A phenylalanine in a loop of AP-4-A phosphorylase, from Actinomycetes, was the landmark of this binding site, with a proline beside it and a leucine and a tryptophan nearby. The binder was a helical minibinder of 88 residues. All structures here were computed, and every verdict on binding came from prediction rather than measurement.

Target sequence: MIDDDITVESPYVRRRGGDSRRSDGDDVTGCLFCKTDDPSLNGVLIEKELFYVRWDNFPVAEGHVEIVPKRHVASYFDLTREEAAEAYEIIGQARDLLDKKYQPAGYTIGVNEGRAAGRTIDHLHIHLIPRHEGDVPDPRGGVRGVLPGPDPDEWSSRT

Starting binder: MSEEYKEILEELEEEIREIAEEYIENGLIDPDEINVEDLPEESLEELYELWLRWAEELGQEVPPGPRGRKAFKRWLRNAVEMMVARLQ

Each design was made from the baseline, meaning the best design up to that point, and compared with it.

## Design 1: position 77

With arginine 77 to tryptophan, in helix 3, the binder was expected to bind less tightly. The arginine had sat close to the target's Lys101, so removing a clash of positive charges might have looked attractive. But the tryptophan found no lasting partner, the binder's Glu81 lost its salt bridge to Lys101, and its Trp75 came off the target's Leu41. Those losses may have outweighed any relief.

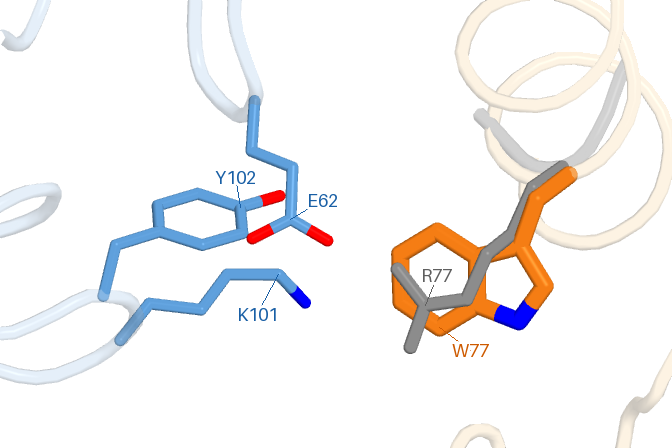
Arginine 77 (gray) to tryptophan (orange), with the target's Glu62, Lys101 and Tyr102 in blue. Here and below, any dashes link polar atoms that lie close in one sampled model; the text counts only contacts that most of the models share.

## Design 2: position 74

The model estimated that arginine 74 to glycine left binding about the same. This helix 3 arginine had lain against the target's Pro59, Ala61 and Glu62 and hydrogen-bonded to the Pro59 backbone. Glycine kept none of that. Elsewhere in the binder, Ala71 settled onto Pro59 and Trp54 left the target's Leu41. Apparently the arginine was worth little overall, despite its contacts. The baseline stood.

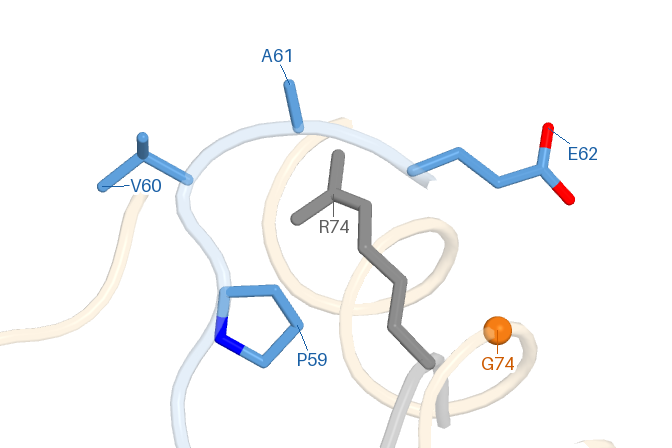
Arginine 74 to glycine, beside the target's loop from Pro59 to Glu62.

## Design 3: position 78

Against the baseline, asparagine 78 to glutamate was predicted to bind far worse. The asparagine, in helix 3, had rested on Trp55 in a strand of the target. The variant could not be placed reliably, so any explanation is an inference: a longer, charged side chain probably paid too much to shed water against an aromatic ring.

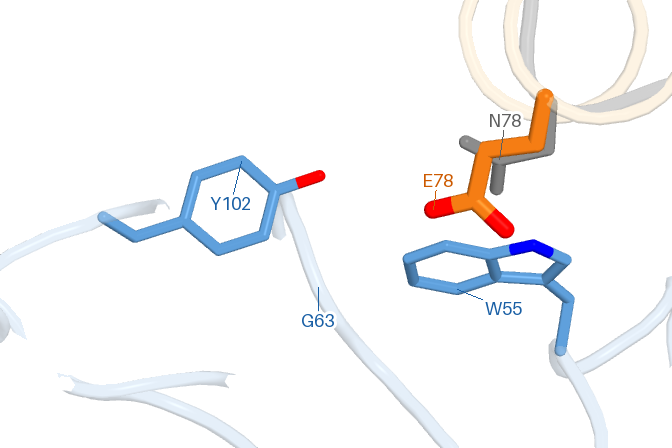
Asparagine 78 to glutamate, overlaid on the earlier pose, with the target's Trp55, Gly63 and Tyr102.

## Design 4: position 71

Carrying alanine 71 to glutamate, the binder was severely impaired in modelled binding. The alanine, in helix 3, had only grazed the target's Pro59, and no trustworthy arrangement emerged with glutamate. A residue that makes little contact can still have little room, and a bulky carboxylate would plausibly be unwelcome near the loop's backbone oxygens.

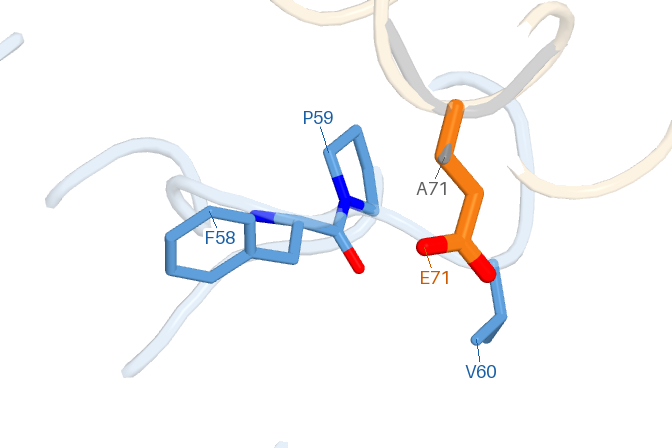
Alanine 71 to glutamate, overlaid on the earlier pose, with the target's Phe58, Pro59 and Val60.

## Design 5: position 51

When the binder took on tryptophan 51 to phenylalanine, the predicted result was a large loss of binding. From helix 2, the tryptophan had pressed against the target's Phe58 and hydrogen-bonded to the backbone of Asn57. The variant had no dependable binding mode. Phenylalanine is aromatic too, but it is smaller and lacks the ring NH, and either difference could have mattered.

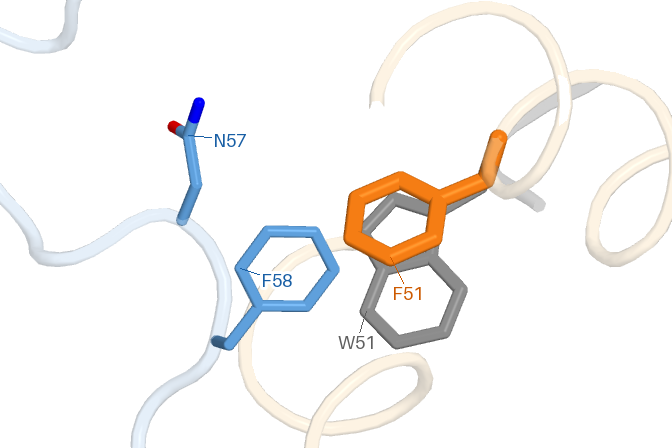
Tryptophan 51 to phenylalanine, with the target's Asn57 and Phe58.

## Design 6: position 54

The computed effect of tryptophan 54 to threonine on affinity was strongly detrimental. This helix 2 tryptophan had spanned the target's Leu41, Asn57 and Phe58, bridging two stretches of loop. With threonine, the model could not settle on a complex. A short, branched side chain presumably could not cover the same surface.

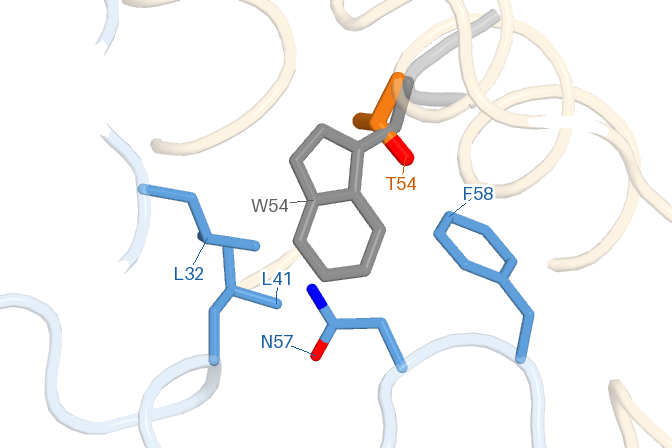
Tryptophan 54 to threonine, overlaid on the earlier pose, with the target's Leu41, Asn57 and Phe58.

## Design 7: positions 54, 78 and 86

With tryptophan 54 to tyrosine, asparagine 78 to glutamine and arginine 86 to lysine, weaker binding was expected. Tyr54 stayed against the target's Asn57 and Phe58 and hydrogen-bonded to Asn57, but no longer reached Leu41. Gln78 still met the target's Trp55. Lys86, late in helix 3, gave up the arginine's packing and backbone hydrogen bond at the target's Pro39.

The binder also shifted, bringing its Glu13 and Ile16 onto Leu41 and its Lys6 near the target's like-charged Lys35. No single change could be blamed.

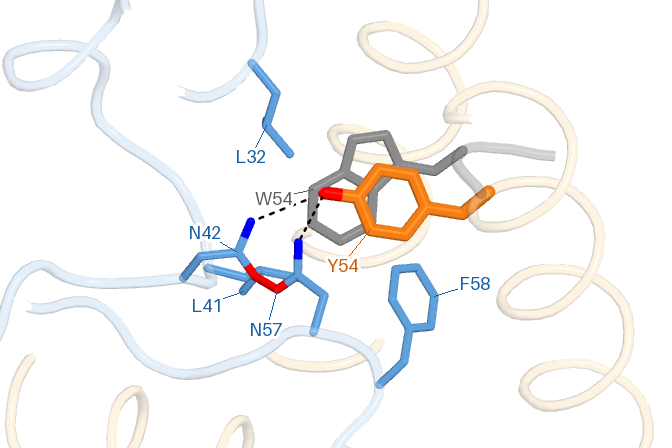
Tryptophan 54 to tyrosine, with the target's Leu41, Asn57 and Phe58.

## Design 8: position 74

By the model's estimate, arginine 74 to lysine diminished binding. Lysine kept the charge and still touched the target's Ala61 and Glu62, but lost Pro59. The binder moved, pulling its Glu13 off the target's Ser40 and its Trp54 off Leu41. Since glycine had been tolerated here, the missing arginine contacts alone were an unlikely cause; the shift may have mattered more.

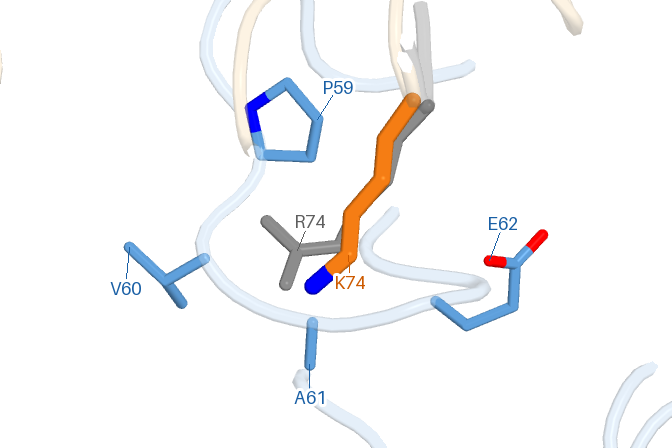
Arginine 74 to lysine, with the target's Pro59, Val60, Ala61 and Glu62.

## Design 9: positions 54, 55 and 74

Relative to the baseline, a design combining tryptophan 54 to valine, alanine 55 to tyrosine and arginine 74 to valine bound far worse in the prediction. It gave no credible complex. The binder's Trp54 and Ala55 had both touched the target's Phe58, while Arg74 lay further along that loop. Given the threonine result, losing Trp54 might have been enough, though tyrosine could also have crowded Phe58.

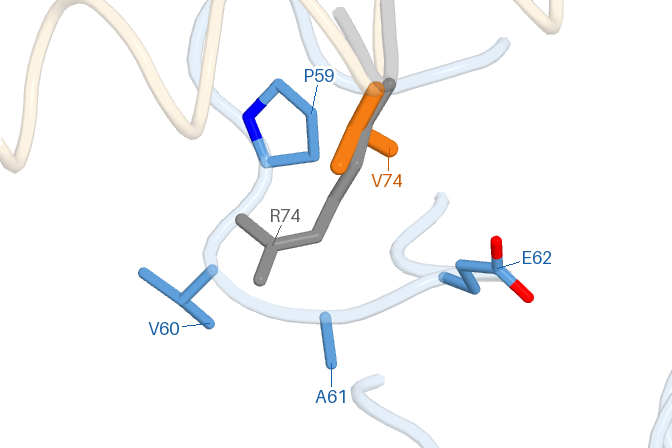
Arginine 74 to valine, beside the target's loop from Pro59 to Glu62.

## Design 10: position 54

Carrying tryptophan 54 to arginine, the binder was predicted to be greatly impaired, and its position on the target became uncertain. Arginine has the length that threonine lacked, but its flexible chain and charged tip were probably a poor substitute for a broad ring against the target's nonpolar Leu41 and Phe58.

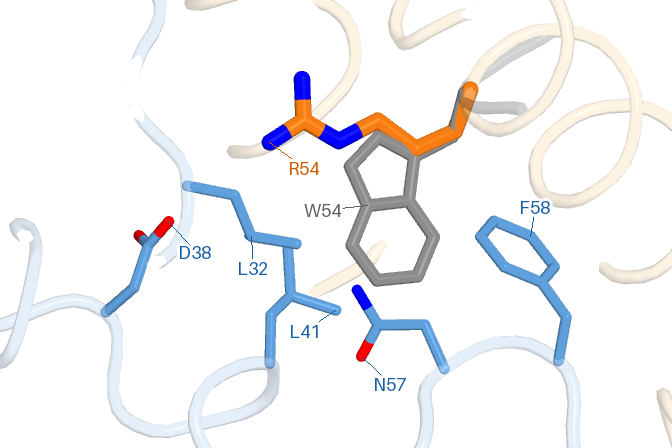
Tryptophan 54 to arginine, overlaid on the earlier pose, with the target's Asp38, Leu41, Asn57 and Phe58.

## Design 11: position 71

Giving the binder alanine 71 to serine produced an improvement in computed binding. Where alanine had merely brushed the target's Pro59, serine hydrogen-bonded to its backbone, while the binder's Arg74 gave up its own bond there. A small hydroxyl donor likely suited a spot that glutamate had not, and it has less flexibility to lose than arginine. This design became the baseline.

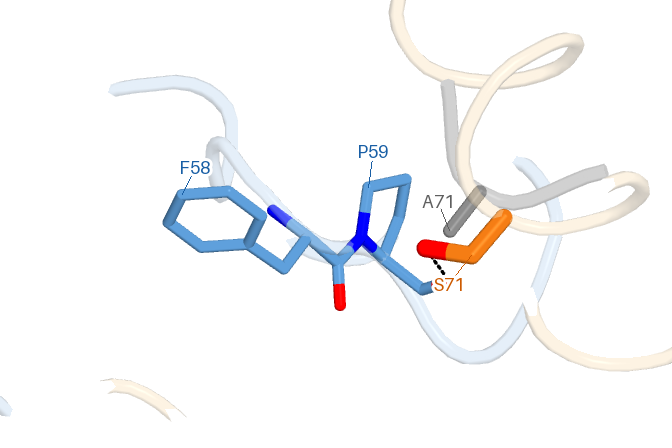
Alanine 71 to serine, with the target's Phe58 and Pro59.

## Design 12: position 74

The predicted effect of arginine 74 to tryptophan on affinity was beneficial. In the Ser71 baseline, the arginine had lain on the target's Pro59, Ala61 and Glu62, forming a salt bridge with the last. Tryptophan sacrificed that bridge but covered the same residues and Val60 too. A broad, rigid ring seemingly gained more from this largely nonpolar stretch than a positive charge did. Trp74 was carried forward with Ser71.

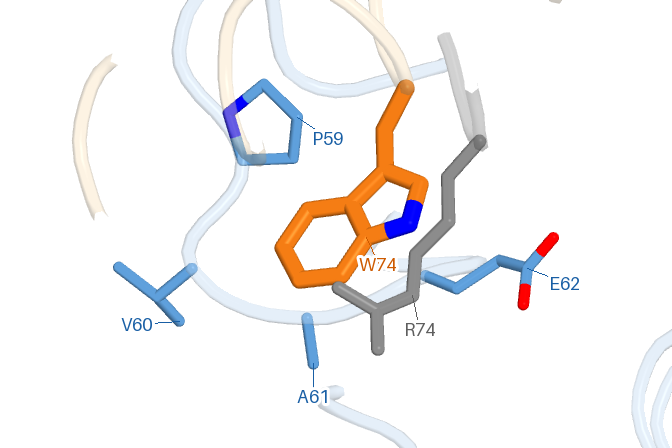
Arginine 74 to tryptophan, with the target's Pro59, Val60, Ala61 and Glu62.

## Design 13: position 57

With glutamate 57 to leucine, the binder was expected to bind about as tightly as before. Neither side chain at this helix 2 position made lasting contact with the target, so the added hydrophobic surface presumably had nothing to bury itself against. The change was not kept.

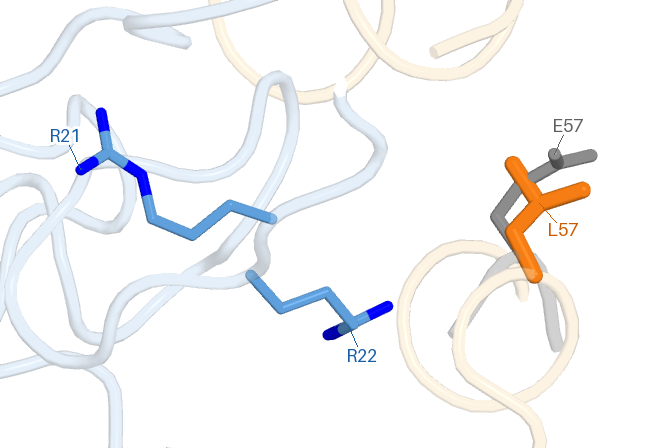
Glutamate 57 to leucine, with the target's Arg21 and Arg22.

## Design 14: position 71

The model estimated that serine 71 to tyrosine sharply diminished binding. Locally it looked good: serine had engaged only the target's Pro59, whereas tyrosine lay against both Phe58 and Pro59 and hydrogen-bonded to their backbones.

But the whole binder moved. Its Trp51 lost the hydrogen bond to the target's Asn57, its Trp54 left Leu41, and its Trp75 left Asn57. New helix 1 contacts with the target's Asp38, Ser40 and Leu41 evidently did not compensate. The large ring probably levered the central residues out of place.

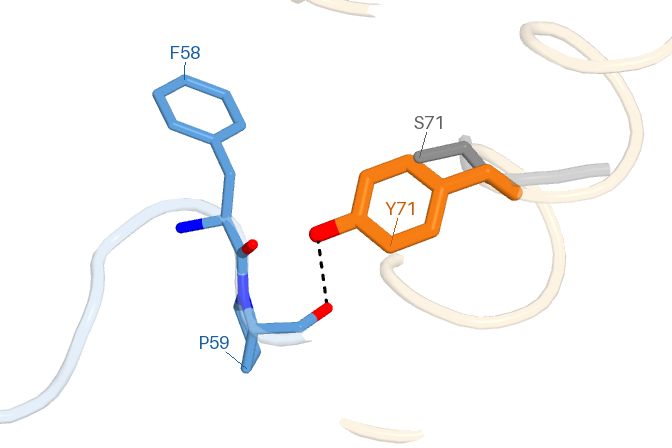
Serine 71 to tyrosine, with the earlier binder overlaid on the new pose beside the target's Phe58 and Pro59.

## Design 15: positions 7, 13 and 75

Compared with the baseline, a design with glutamate 7 to arginine, glutamate 13 to arginine and tryptophan 75 to tyrosine was predicted to bind better. In helix 1, position 7 had no steady partner before or after. Glu13 had only skimmed the target's Ser40, whereas Arg13 lay against Asp38 and formed a salt bridge with it. In helix 3, Tyr75 kept the contact with the target's Asn57, lost Pro59 and gained a hydrogen bond to the Ser40 backbone.

The pose shifted, adding contacts from the binder's Leu9, Ile16 and Met82 to the target's Leu41, Ser40 and Pro39, respectively. A closer match to this acidic loop was a plausible reason for the gain, but none of the changes was tested alone. All three entered the baseline.

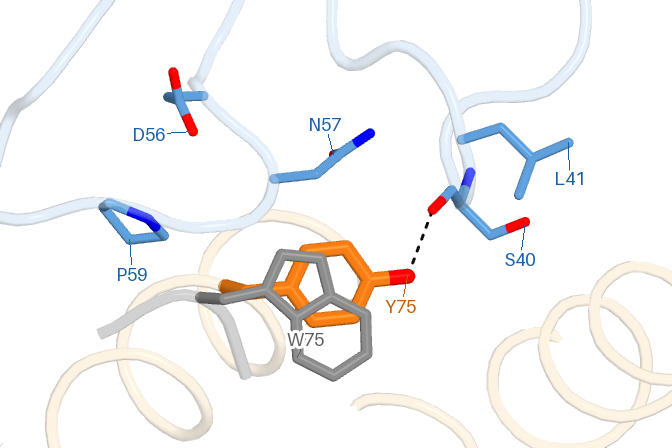
Tryptophan 75 to tyrosine, with the target's Ser40, Leu41, Asn57 and Pro59.

## Design 16: position 67

Carrying arginine 67 to glutamine, the binder was essentially unchanged in modelled binding. The arginine, early in helix 3, had made no stable contact, and glutamine only just reached the target's Val60. So light a touch apparently counted for little, and Arg67 stayed.

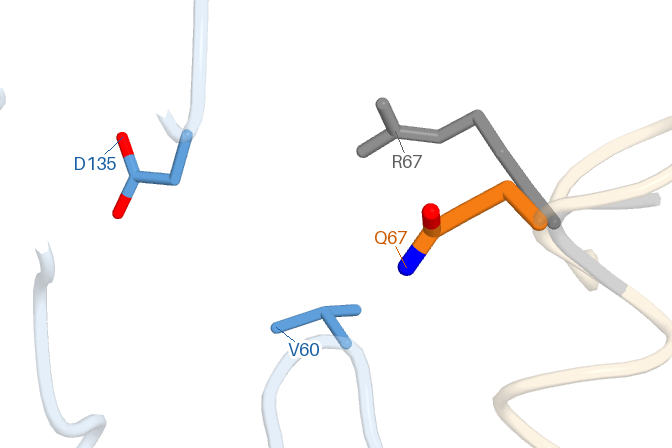
Arginine 67 to glutamine, with the target's Val60 and Asp135.

## Design 17: positions 51, 78 and 85

When the binder took on tryptophan 51 to methionine, asparagine 78 to valine and alanine 85 to isoleucine, the computed result was a large loss of binding. No convincing complex remained. Ala85, in helix 3, had lacked a steady partner, but Trp51 had held the target's Asn57 and Phe58, and Asn78 had met its Trp55. Both positions had already proved sensitive, and methionine cannot donate the tryptophan's hydrogen bond, though the three effects could not be separated.

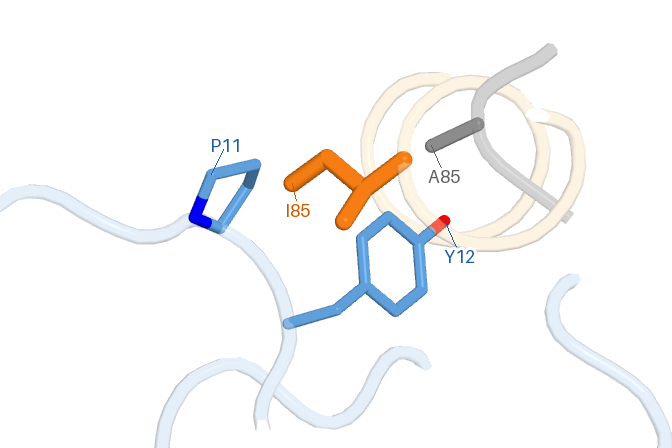
Alanine 85 to isoleucine, overlaid on the earlier pose, with the target's Pro11 and Tyr12.

## What the predictions favored

The best overall was design 15, predicted to bind far better than the start. It differed by Arg7, Arg13, Ser71, Trp74 and Tyr75.

Final binder: MSEEYKRILEELREEIREIAEEYIENGLIDPDEINVEDLPEESLEELYELWLRWAEELGQEVPPGPRGRKSFKWYLRNAVEMMVARLQ

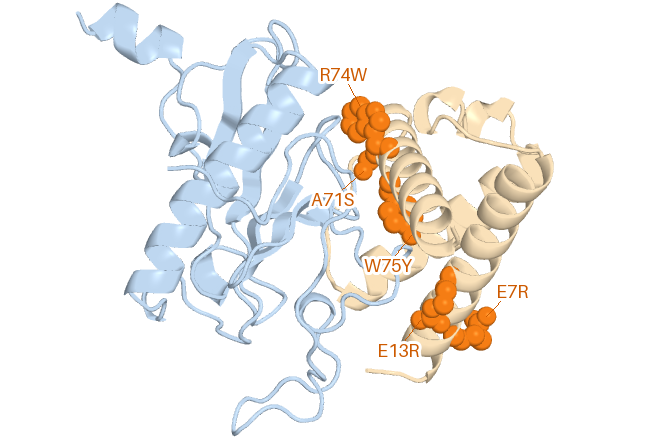
The final complex, with the target pale blue, the binder pale orange and side chains that differ from the start as orange spheres.

At the center, the predictions favored tryptophans at binder positions 51 and 54 against the target's Asn57 and Phe58, with the binder's Ala55, Leu58 and Gln60 completing the packing around that phenylalanine. Along helix 3, they favored a small hydrogen-bond donor at 71 for the target's Pro59 backbone, a broad aromatic at 74 over Pro59 to Glu62, and a compact, neutral asparagine at 78 against Trp55.

On the target's loop from Asp37 to Leu41, the best model used the binder's Arg13 for a salt bridge, Tyr75 and Arg86 for backbone hydrogen bonds, and Leu9, Ile16, Met82 and Met83 for packing, although their individual worth was not established.

The changes to avoid in the binder, as predicted, were replacing Trp51 or Trp54, putting a bulky or acidic residue at 71, and using lysine at 74, tryptophan at 77 or glutamate at 78.